A leucine in a loop near the end of the target chain offered a binder both a greasy side chain to pack against and a backbone to hydrogen-bond with. The target was a bacterial polymerase nucleotidyl transferase domain-containing protein, and the binder was a nanobody. All structures and binding effects here were computed, not measured, and may be mistaken.

Target: MDNPNLTKNQKAALQGYLGILQRNYQDKILQVVLFGSVARGECDQESDIDLLVVLKNGDRRLRDEISMASFDLILKYDVILSPMVMDRETYEWHKRYKDPLYNSIKKDGIDLWMKR

Starting nanobody: QVQLVESGGGLVQTGGSLRLSCAASGRTSSIYNMGWFRQAPGKEREFVSSITWKLGLTFYANSVKGRFTISRDNAKNTVYLQMNSLKAEDTAVYYCAAVSRPVYEELLVSDVDYWGQGTQVTVSS

Co-folded model of the target and the binder:
């Protein structure tokens, strides 16, 4: 079975969030990656949907806006949707040091965004 | 560079069911979404349903929600459209569509990079 083990509500929340990102923030986003247990197929209905969102150039307000866009979906679908939003420079630090976050993304991450 | 071949169309009575298939070949690694549009005589081609290749996220036009189900078989590079409770207004040529970038909402005709040749679905009273 090639399909992810997401529940109906988890899919709906993820679908809604990705739609918001594409409609409202397309030009601000460099990358969106699903990672963690959901990306590994080791999930259940209580699992976090962990997303990395890398901004091309972001300030604190923009990062907060993008994070907060998930809140209505979390409430609507009763799921755990966890965007980790950072700017390009911050993510480059993770890549440079090859820390556990970067290694998780590299090993198991599912890229959900069109590269520019 | 991507070829799409539809099958499964035909004539069916109101309330009946049909299952459409669309097989993709060629440079299929470039496909991010596949889906279905339809065009009735004298009308514009309209969105019916789509599915993302990663994660299997699905989208439906309001007119078909609850009656149609899109699914995929990644091993065969094939999408299916199960059409139940068919109505006369579903009569159209159904076109398979493939998109070479991810789209996380209903597809527009302008999003589509590859079209199939179409398969006729006719629902008689």
């Amino acid at each position: 079975m090639d399909n992810p083990n997401l529940t109906k509500n988890q899919k709906a929340a993820l679908q809604g969030y990705l739609g918001i990102l594409q409609r409202n923030y397309q030009d601000k986003i460099l990358q969106v990656v699903l990672f963690g247990s959901v990306a590994r197929g080791e999930c259940d209905q209580e699992s976090d949907i962990d997303l990395l969102v890398v901004l091309k150039n972001g300030d604190r307000r923009l990062r907060d806006e993008i994070s907060m866009a998930s809140f209505d979906l979390i409430l609507k679908y009763d799921v755990i949707l966890s965007p980790m939003v950072m700017d390009r420079e911050t993510y480059e630090w993770h890549k440079r040091y090859k820390d556990p976050l970067y290694n998780s993304i590299k090993k198991d991450g599912i890229d959900l965004w069109m590269k520019r | 560079q991507v070829q799409l071949v539809e099958s499964g169309g035909g004539l069916v009575q109101t309330g009946g069911s049909l299952r459409l298939s669309c097989a993709a070949s060629g440079r299929t690694s470039s496909i991010y979404n596949m889906g279905w549009f339809r065009q009735a005589p004298g009308k514009e081609r309209e969105f019916v349903s789509s599915i993302t290749w990663k994660l299997g996220l699905t989208f439906y036009a309001n007119s078909v929600k609850g009656r149609f189900t899109i699914s995929r078989d990644n091993a065969k590079n094939t999408v299916y459209l199960q059409m139940n409770s068919l109505k006369a207004e579903d009569t159209a040529v159904y076109y398979c569509a493939a998109v070479s970038r991810p789209v996380y909402e209903e597809l527009l005709v302008s999003d589509v990079d590859y079209w199939g040749q179409g398969t006729q679905v006719t629902v008689s009273s």

Numbering ran sequentially along each chain, not by an antibody scheme. That leucine, target Leu112, met the binder's Leu55 in CDR2 and Tyr104 in CDR3, two of its binding loops. Nearby, a target helix presented Lys11, Gln15, Leu18, Gln22 and Arg23. A script chose the binder substitutions, and each mutant was built on and compared with the baseline, the best design so far.

## Mutant 1

The substitutions p.Leu57Lys and p.Glu105Val replaced a CDR2 leucine lying against target Lys11 and Gln15, and a CDR3 glutamate salt-bridged to target Arg23. Predicted affinity decreased sharply, and no reliable pose emerged. Placing lysine beside lysine while removing a charge pair probably suited this positive helix poorly.

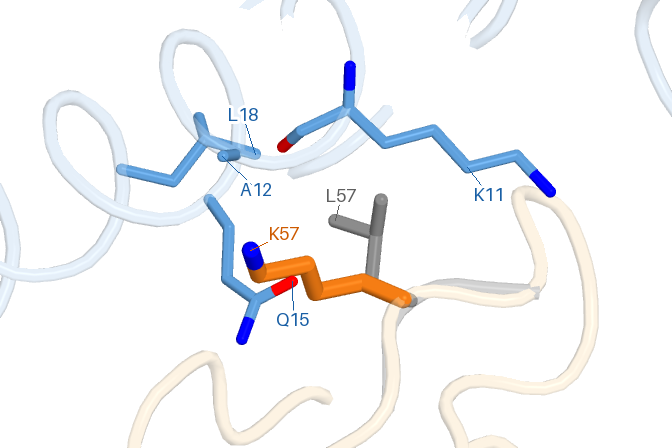
Overlay of p.Leu57Lys near target Lys11 and Gln15, with the old side chain gray, the new one orange and target residues blue. Here and below, any dashes link polar atoms that lie close in one sampled model; the text counts only contacts that most of the models share.

## Mutant 2

Here p.Lys54Asn accompanied p.Tyr104Phe. Lys54 in CDR2 had touched target Ile110 and bonded to the Asp111 backbone, while Tyr104 contacted target Leu18, Gln22 and Leu112. The mutant was far inferior by the score, its placement uncertain. Phenylalanine lacks the hydroxyl that bonded to the target's Leu112 backbone, one plausible cause.

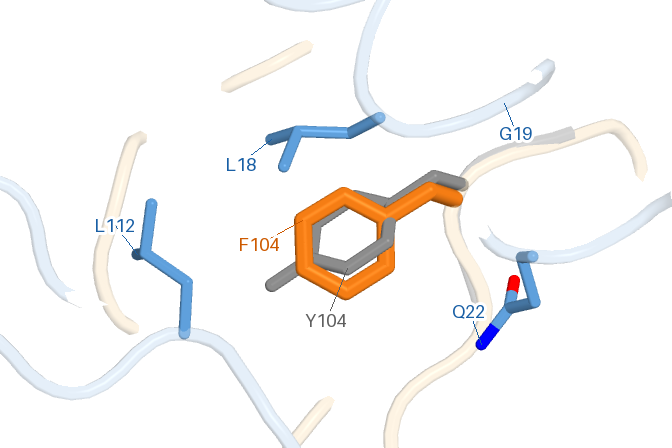
Overlay of p.Tyr104Phe near target Leu18, Gln22 and Leu112.

## Mutant 3

In CDR3, p.Ser100Glu and p.Pro102Phe changed a serine grazing target Met114 and a proline resting on it. The modelled interface improved, and this became the baseline. Glu100 made no lasting contact, whereas Phe102 kept the proline's backbone bond to target Gln22 and spread across Leu112, Trp113 and Met114. Binder Leu55 also reached target Leu14. The larger ring probably buried more nonpolar surface, though neither substitution was tested alone.

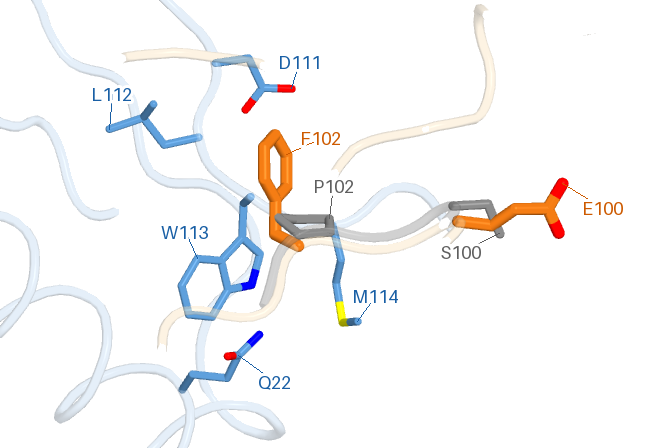
The p.Pro102Phe and p.Ser100Glu substitutions with target Gln22, Leu112, Trp113 and Met114.

## Mutant 4

Next, p.Phe102Val and p.Tyr104Leu exchanged the rings lying on the target's Leu112 loop and Leu18 for smaller branched side chains. This was predicted to diminish binding greatly, and left no dependable pose. Hydrophobicity alone apparently could not replace the rings' reach or the tyrosine's hydrogen bond.

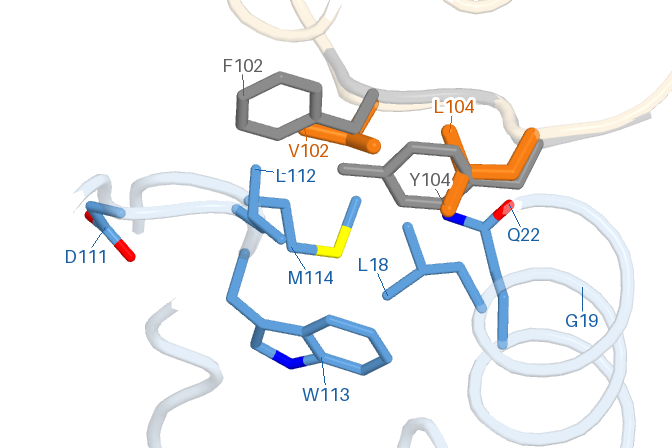
Overlay of p.Tyr104Leu and p.Phe102Val near target Leu18, Leu112 and Trp113.

## Mutant 5

The pair p.Arg101Thr and p.Tyr104Trp altered a CDR3 arginine brushing target Gln22 and Met114, and the tyrosine bonded to target Leu112. Predicted affinity decreased. Thr101 grazed target Lys115, and Trp104 lay against target Leu18, Gly19, Gln22 and Met114 without the tyrosine's hydrogen bonds. The binder shifted, perhaps to fit the bulkier ring, gaining target Arg116 but losing CDR2 contacts with Pro4 and Gln15.

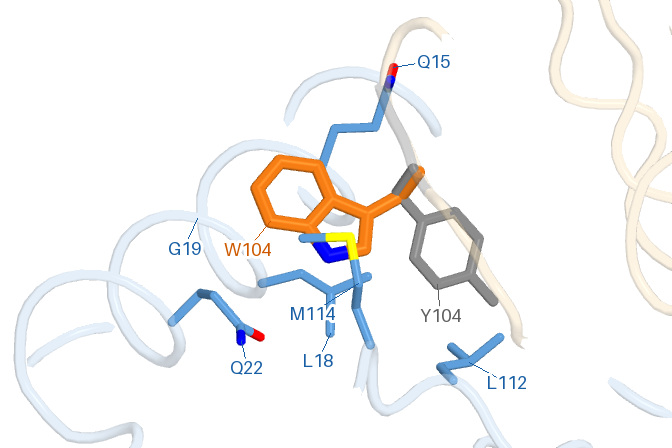
The p.Tyr104Trp substitution near target Leu18, Gln22 and Met114, with the old binder laid onto the new pose.

## Mutant 6

With p.Leu57Gln and p.Phe102Asn, amides replaced side chains covering target Lys11 and Gln15 and the Leu112 loop, respectively. The modelled interface deteriorated severely, with no clear binding position. Both patches may have needed nonpolar cover, since amides are costly to bury without partners.

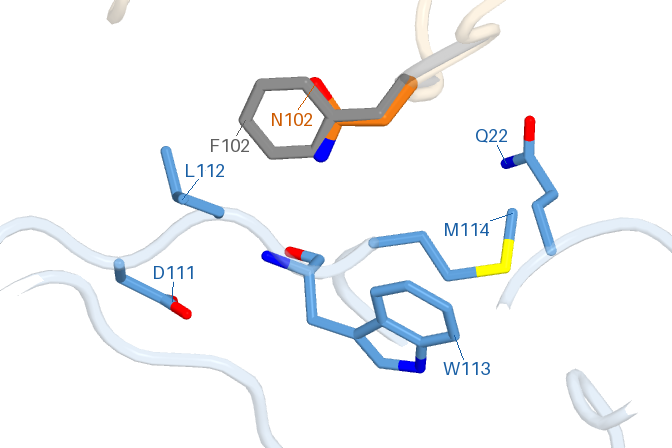
Overlay of p.Phe102Asn near target Leu112, Trp113 and Met114.

## Mutant 7

This mutant combined p.Leu57Ile, against target Lys11 and Gln15, with p.Arg101Gly, at the fringe of target Gln22 and Met114. It was far inferior by the score and could not be placed reliably. Isoleucine's branching may have fitted poorly, or glycine may have loosened CDR3.

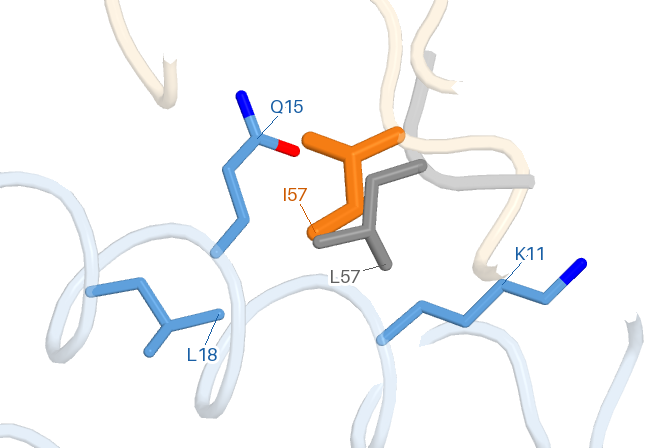
The p.Leu57Ile substitution beside target Lys11, Gln15 and Leu18.

## Mutant 8

The CDR3 substitutions p.Val103Arg and p.Tyr104Asn removed a valine skimming target Gln22 and the ring on target Leu18. A steep decrease in predicted affinity followed, without a settled pose. Asparagine was probably too short to span helix and loop.

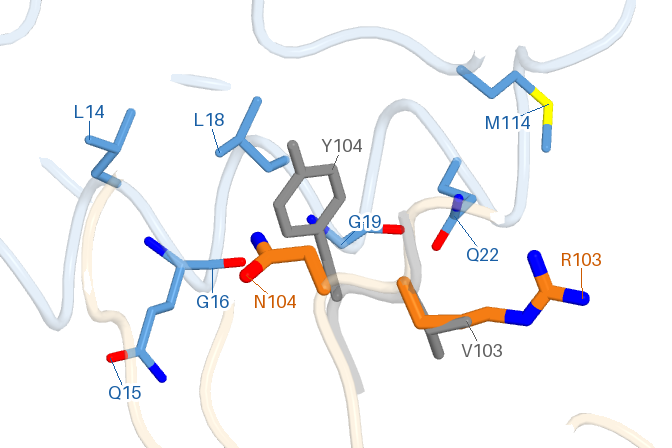
Overlay of p.Tyr104Asn and p.Val103Arg near target Leu18 and Gln22.

## Mutant 9

Before p.Thr58Ile and p.Tyr104His, the CDR2 threonine's backbone had bonded to target Gln15, and the tyrosine's hydroxyl to target Leu112. The pair was predicted to diminish binding heavily, leaving the pose unresolved. Histidine, though aromatic, likely could not match tyrosine's reach.

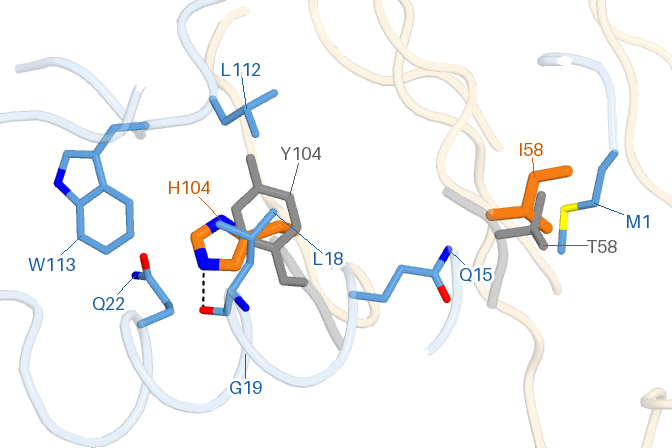
The p.Tyr104His and p.Thr58Ile substitutions with target Gln15, Leu18 and Leu112.

## Mutant 10

In CDR2, p.Leu55Trp enlarged a residue nestled among target Pro4, Leu14, Leu34 and Leu112, while p.Phe59Pro removed the aromatic ring on target Gln15. The modelled interface deteriorated badly, and no trustworthy pose remained. Tryptophan may have overfilled the hollow, or proline distorted the backbone.

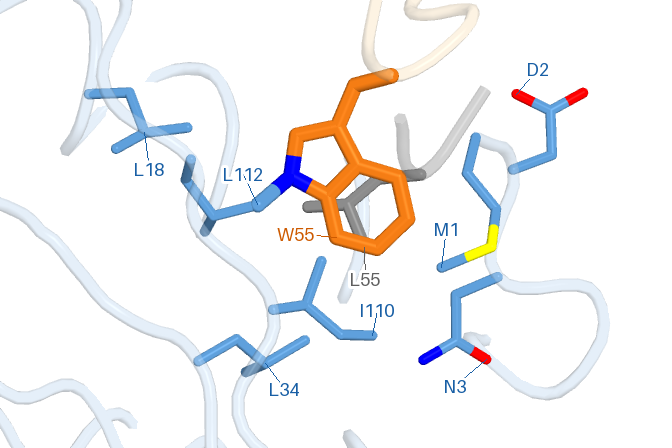
The p.Leu55Trp substitution among target Asn3, Leu34 and Leu112.

## Mutant 11

Here p.Lys54Asn, beside target Ile110, returned with p.Leu108Ala, at a CDR3 position lacking stable target contact. Predicted affinity decreased greatly, and placement was again doubtful. This second loss with Asn54 suggested that lysine's long chain mattered, although Leu108 might have supported the binder's own loop.

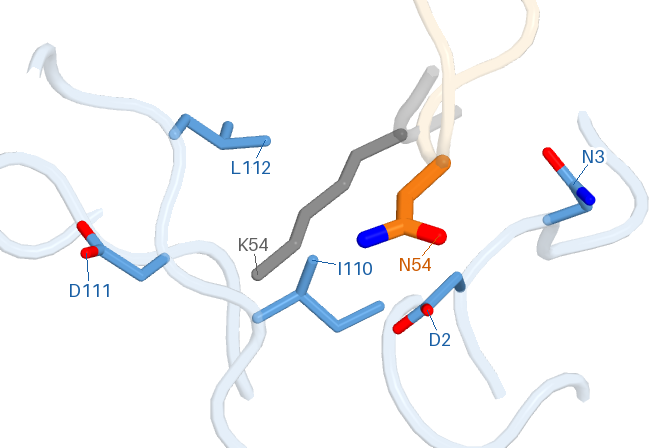
Overlay of p.Lys54Asn near target Ile110 and Asp111.

## Mutant 12

The substitutions p.Phe59His and p.Val103Leu changed the ring against target Gln15 and the valine just reaching target Gln22. By the score the result was far inferior, with no convincing pose. A smaller, more polar ring may have packed less well, but the leucine could also have been responsible.

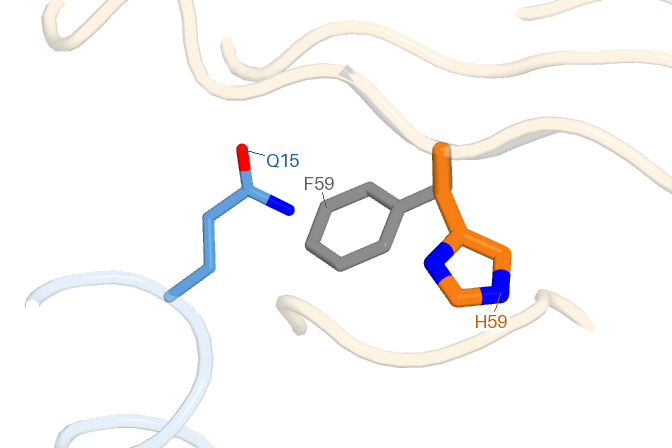
Overlay of p.Phe59His near target Gln15.

## Mutant 13

Through p.Lys54Arg and p.Tyr104Arg, arginines replaced the residues resting on target Ile110 and Leu18. They were predicted to diminish binding severely, and the complex was poorly defined. A flexible, charged chain probably made a poor replacement for a ring between leucines.

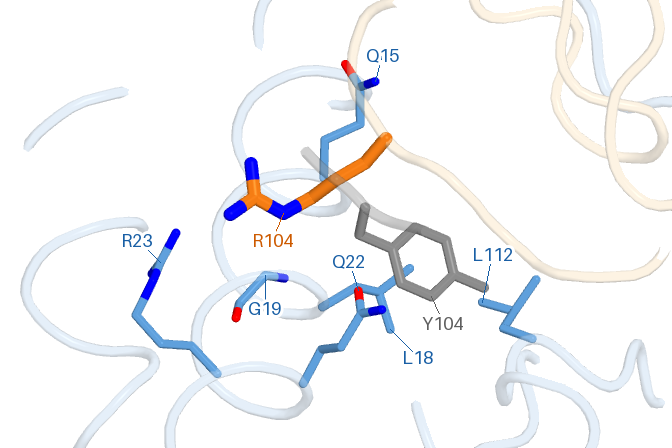
The p.Tyr104Arg substitution near target Leu18, Arg23 and Leu112.

## Mutant 14

Within CDR2, p.Trp53Leu replaced a tryptophan grazing target Asn3, and p.Phe59Tyr added a hydroxyl to the ring on target Gln15. Predicted affinity increased greatly, and both entered the baseline. The new residues kept the same contacts, while binder Leu57 gained target Leu14 and binder Leu55 lost target Leu14 and Leu34. These small rearrangements did not explain so large a gain.

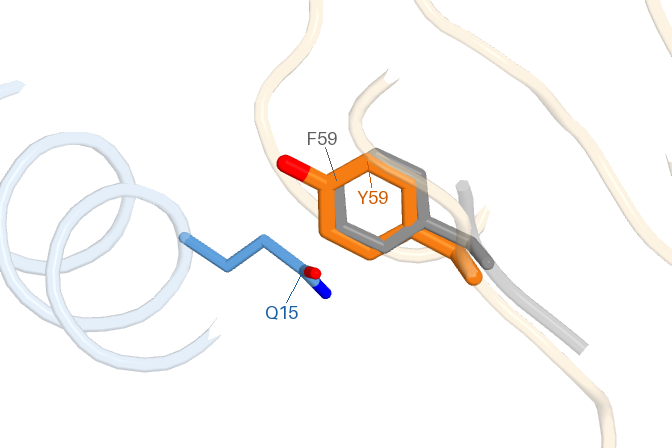
The p.Phe59Tyr substitution beside target Gln15.

## Mutant 15

The pair p.Arg101Pro and p.Tyr104Gln replaced an arginine now against the like-charged target Arg116, and the tyrosine on target Leu18 and Trp113. The modelled interface deteriorated sharply, yielding no credible pose. Any relief of repulsion was presumably outweighed by losing the ring or constraining the loop.

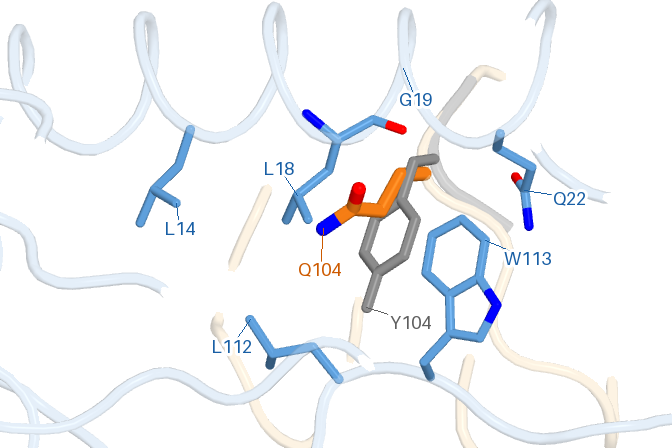
Overlay of p.Tyr104Gln near target Leu18, Leu112 and Trp113.

## Mutant 16

With p.Tyr32Met in CDR1 and p.Tyr59Ser, the binder gave up rings lying on target Met114 and Gln15. This mutant was far inferior by the score. Met32 held no steady contact, Ser59 scarcely reached target Gln15, and binder Phe102 lost its bond to target Gln22. Some contacts formed elsewhere, but apparently could not offset the lost packing.

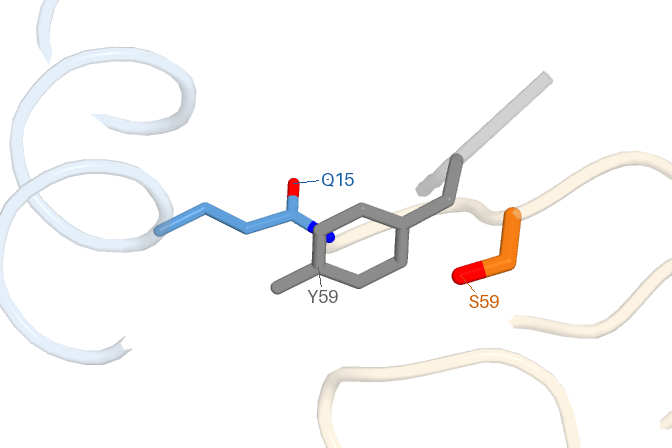
The p.Tyr59Ser substitution beside target Gln15.

## Mutant 17

The substitutions p.Asn33Thr in CDR1 and p.Glu106Gly in CDR3 changed residues with no persistent target contact. They were predicted to boost binding and were kept. Neither new residue engaged the target, but binder Leu55 regained target Leu34, Phe102 reached target Asp111, and the Tyr104 backbone bonded to target Gln15. Meanwhile, binder Lys54 lost its bond to target Asp111, and Thr58 and Tyr59 let go of target Gln15. An indirect effect on loop shape was plausible, but the contacts left the cause open.

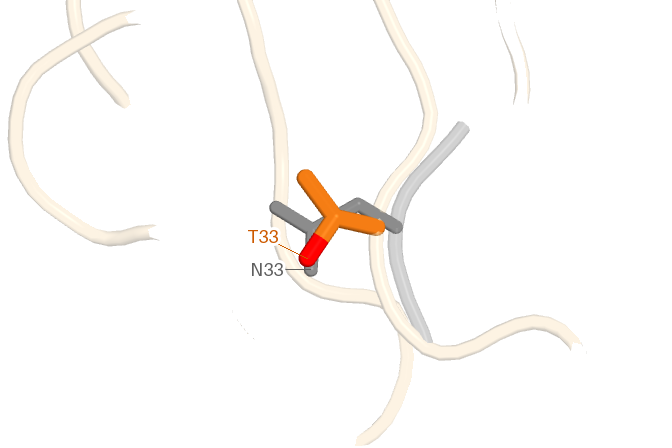
The p.Asn33Thr substitution, with no target residue close enough to draw.

## What the predictions favored

Mutant 17 was the best design overall, far superior to the start by the score and with a confidently modelled interface. It carried p.Asn33Thr, p.Trp53Leu, p.Phe59Tyr, p.Ser100Glu, p.Pro102Phe and p.Glu106Gly.

Final nanobody: QVQLVESGGGLVQTGGSLRLSCAASGRTSSIYTMGWFRQAPGKEREFVSSITLKLGLTYYANSVKGRFTISRDNAKNTVYLQMNSLKAEDTAVYYCAAVERFVYEGLLVSDVDYWGQGTQVTVSS

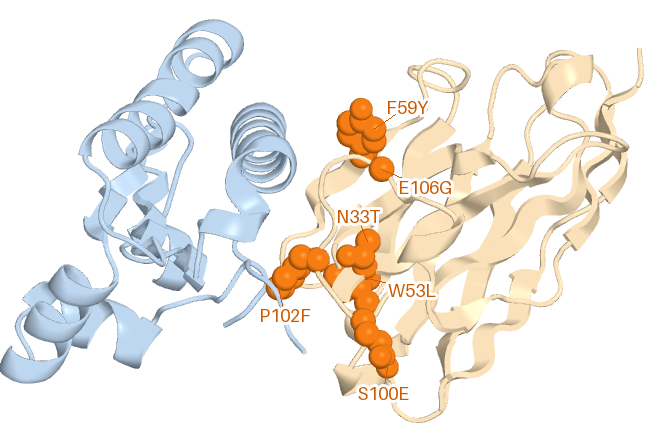
The final complex, with the target pale blue, the binder pale orange and side chains differing from the start as orange spheres.

The predictions favored aromatic residues in CDR3: Phe102 across the target's Leu112 loop, and Tyr104 linking target Leu18 to the Leu112 backbone. In CDR2, they favored leucines at 55 and 57 for nonpolar packing, Lys54 against target Ile110, and tyrosine or phenylalanine at 59, although that ring's contact did not persist. Binder Glu105 supplied a negative partner for target Arg23, framework Arg72 bonded to target Asn3, and Tyr32 rested on target Lys115.

Because substitutions came in pairs, the lessons for single positions remained inferences. The predictions disfavored every mutant that replaced Tyr104, Leu57 or Lys54, as well as those with small side chains at 102, tryptophan at 55, or proline, histidine or serine at 59. They favored keeping that core intact while extending nonpolar cover over the target loop and varying the residues around it.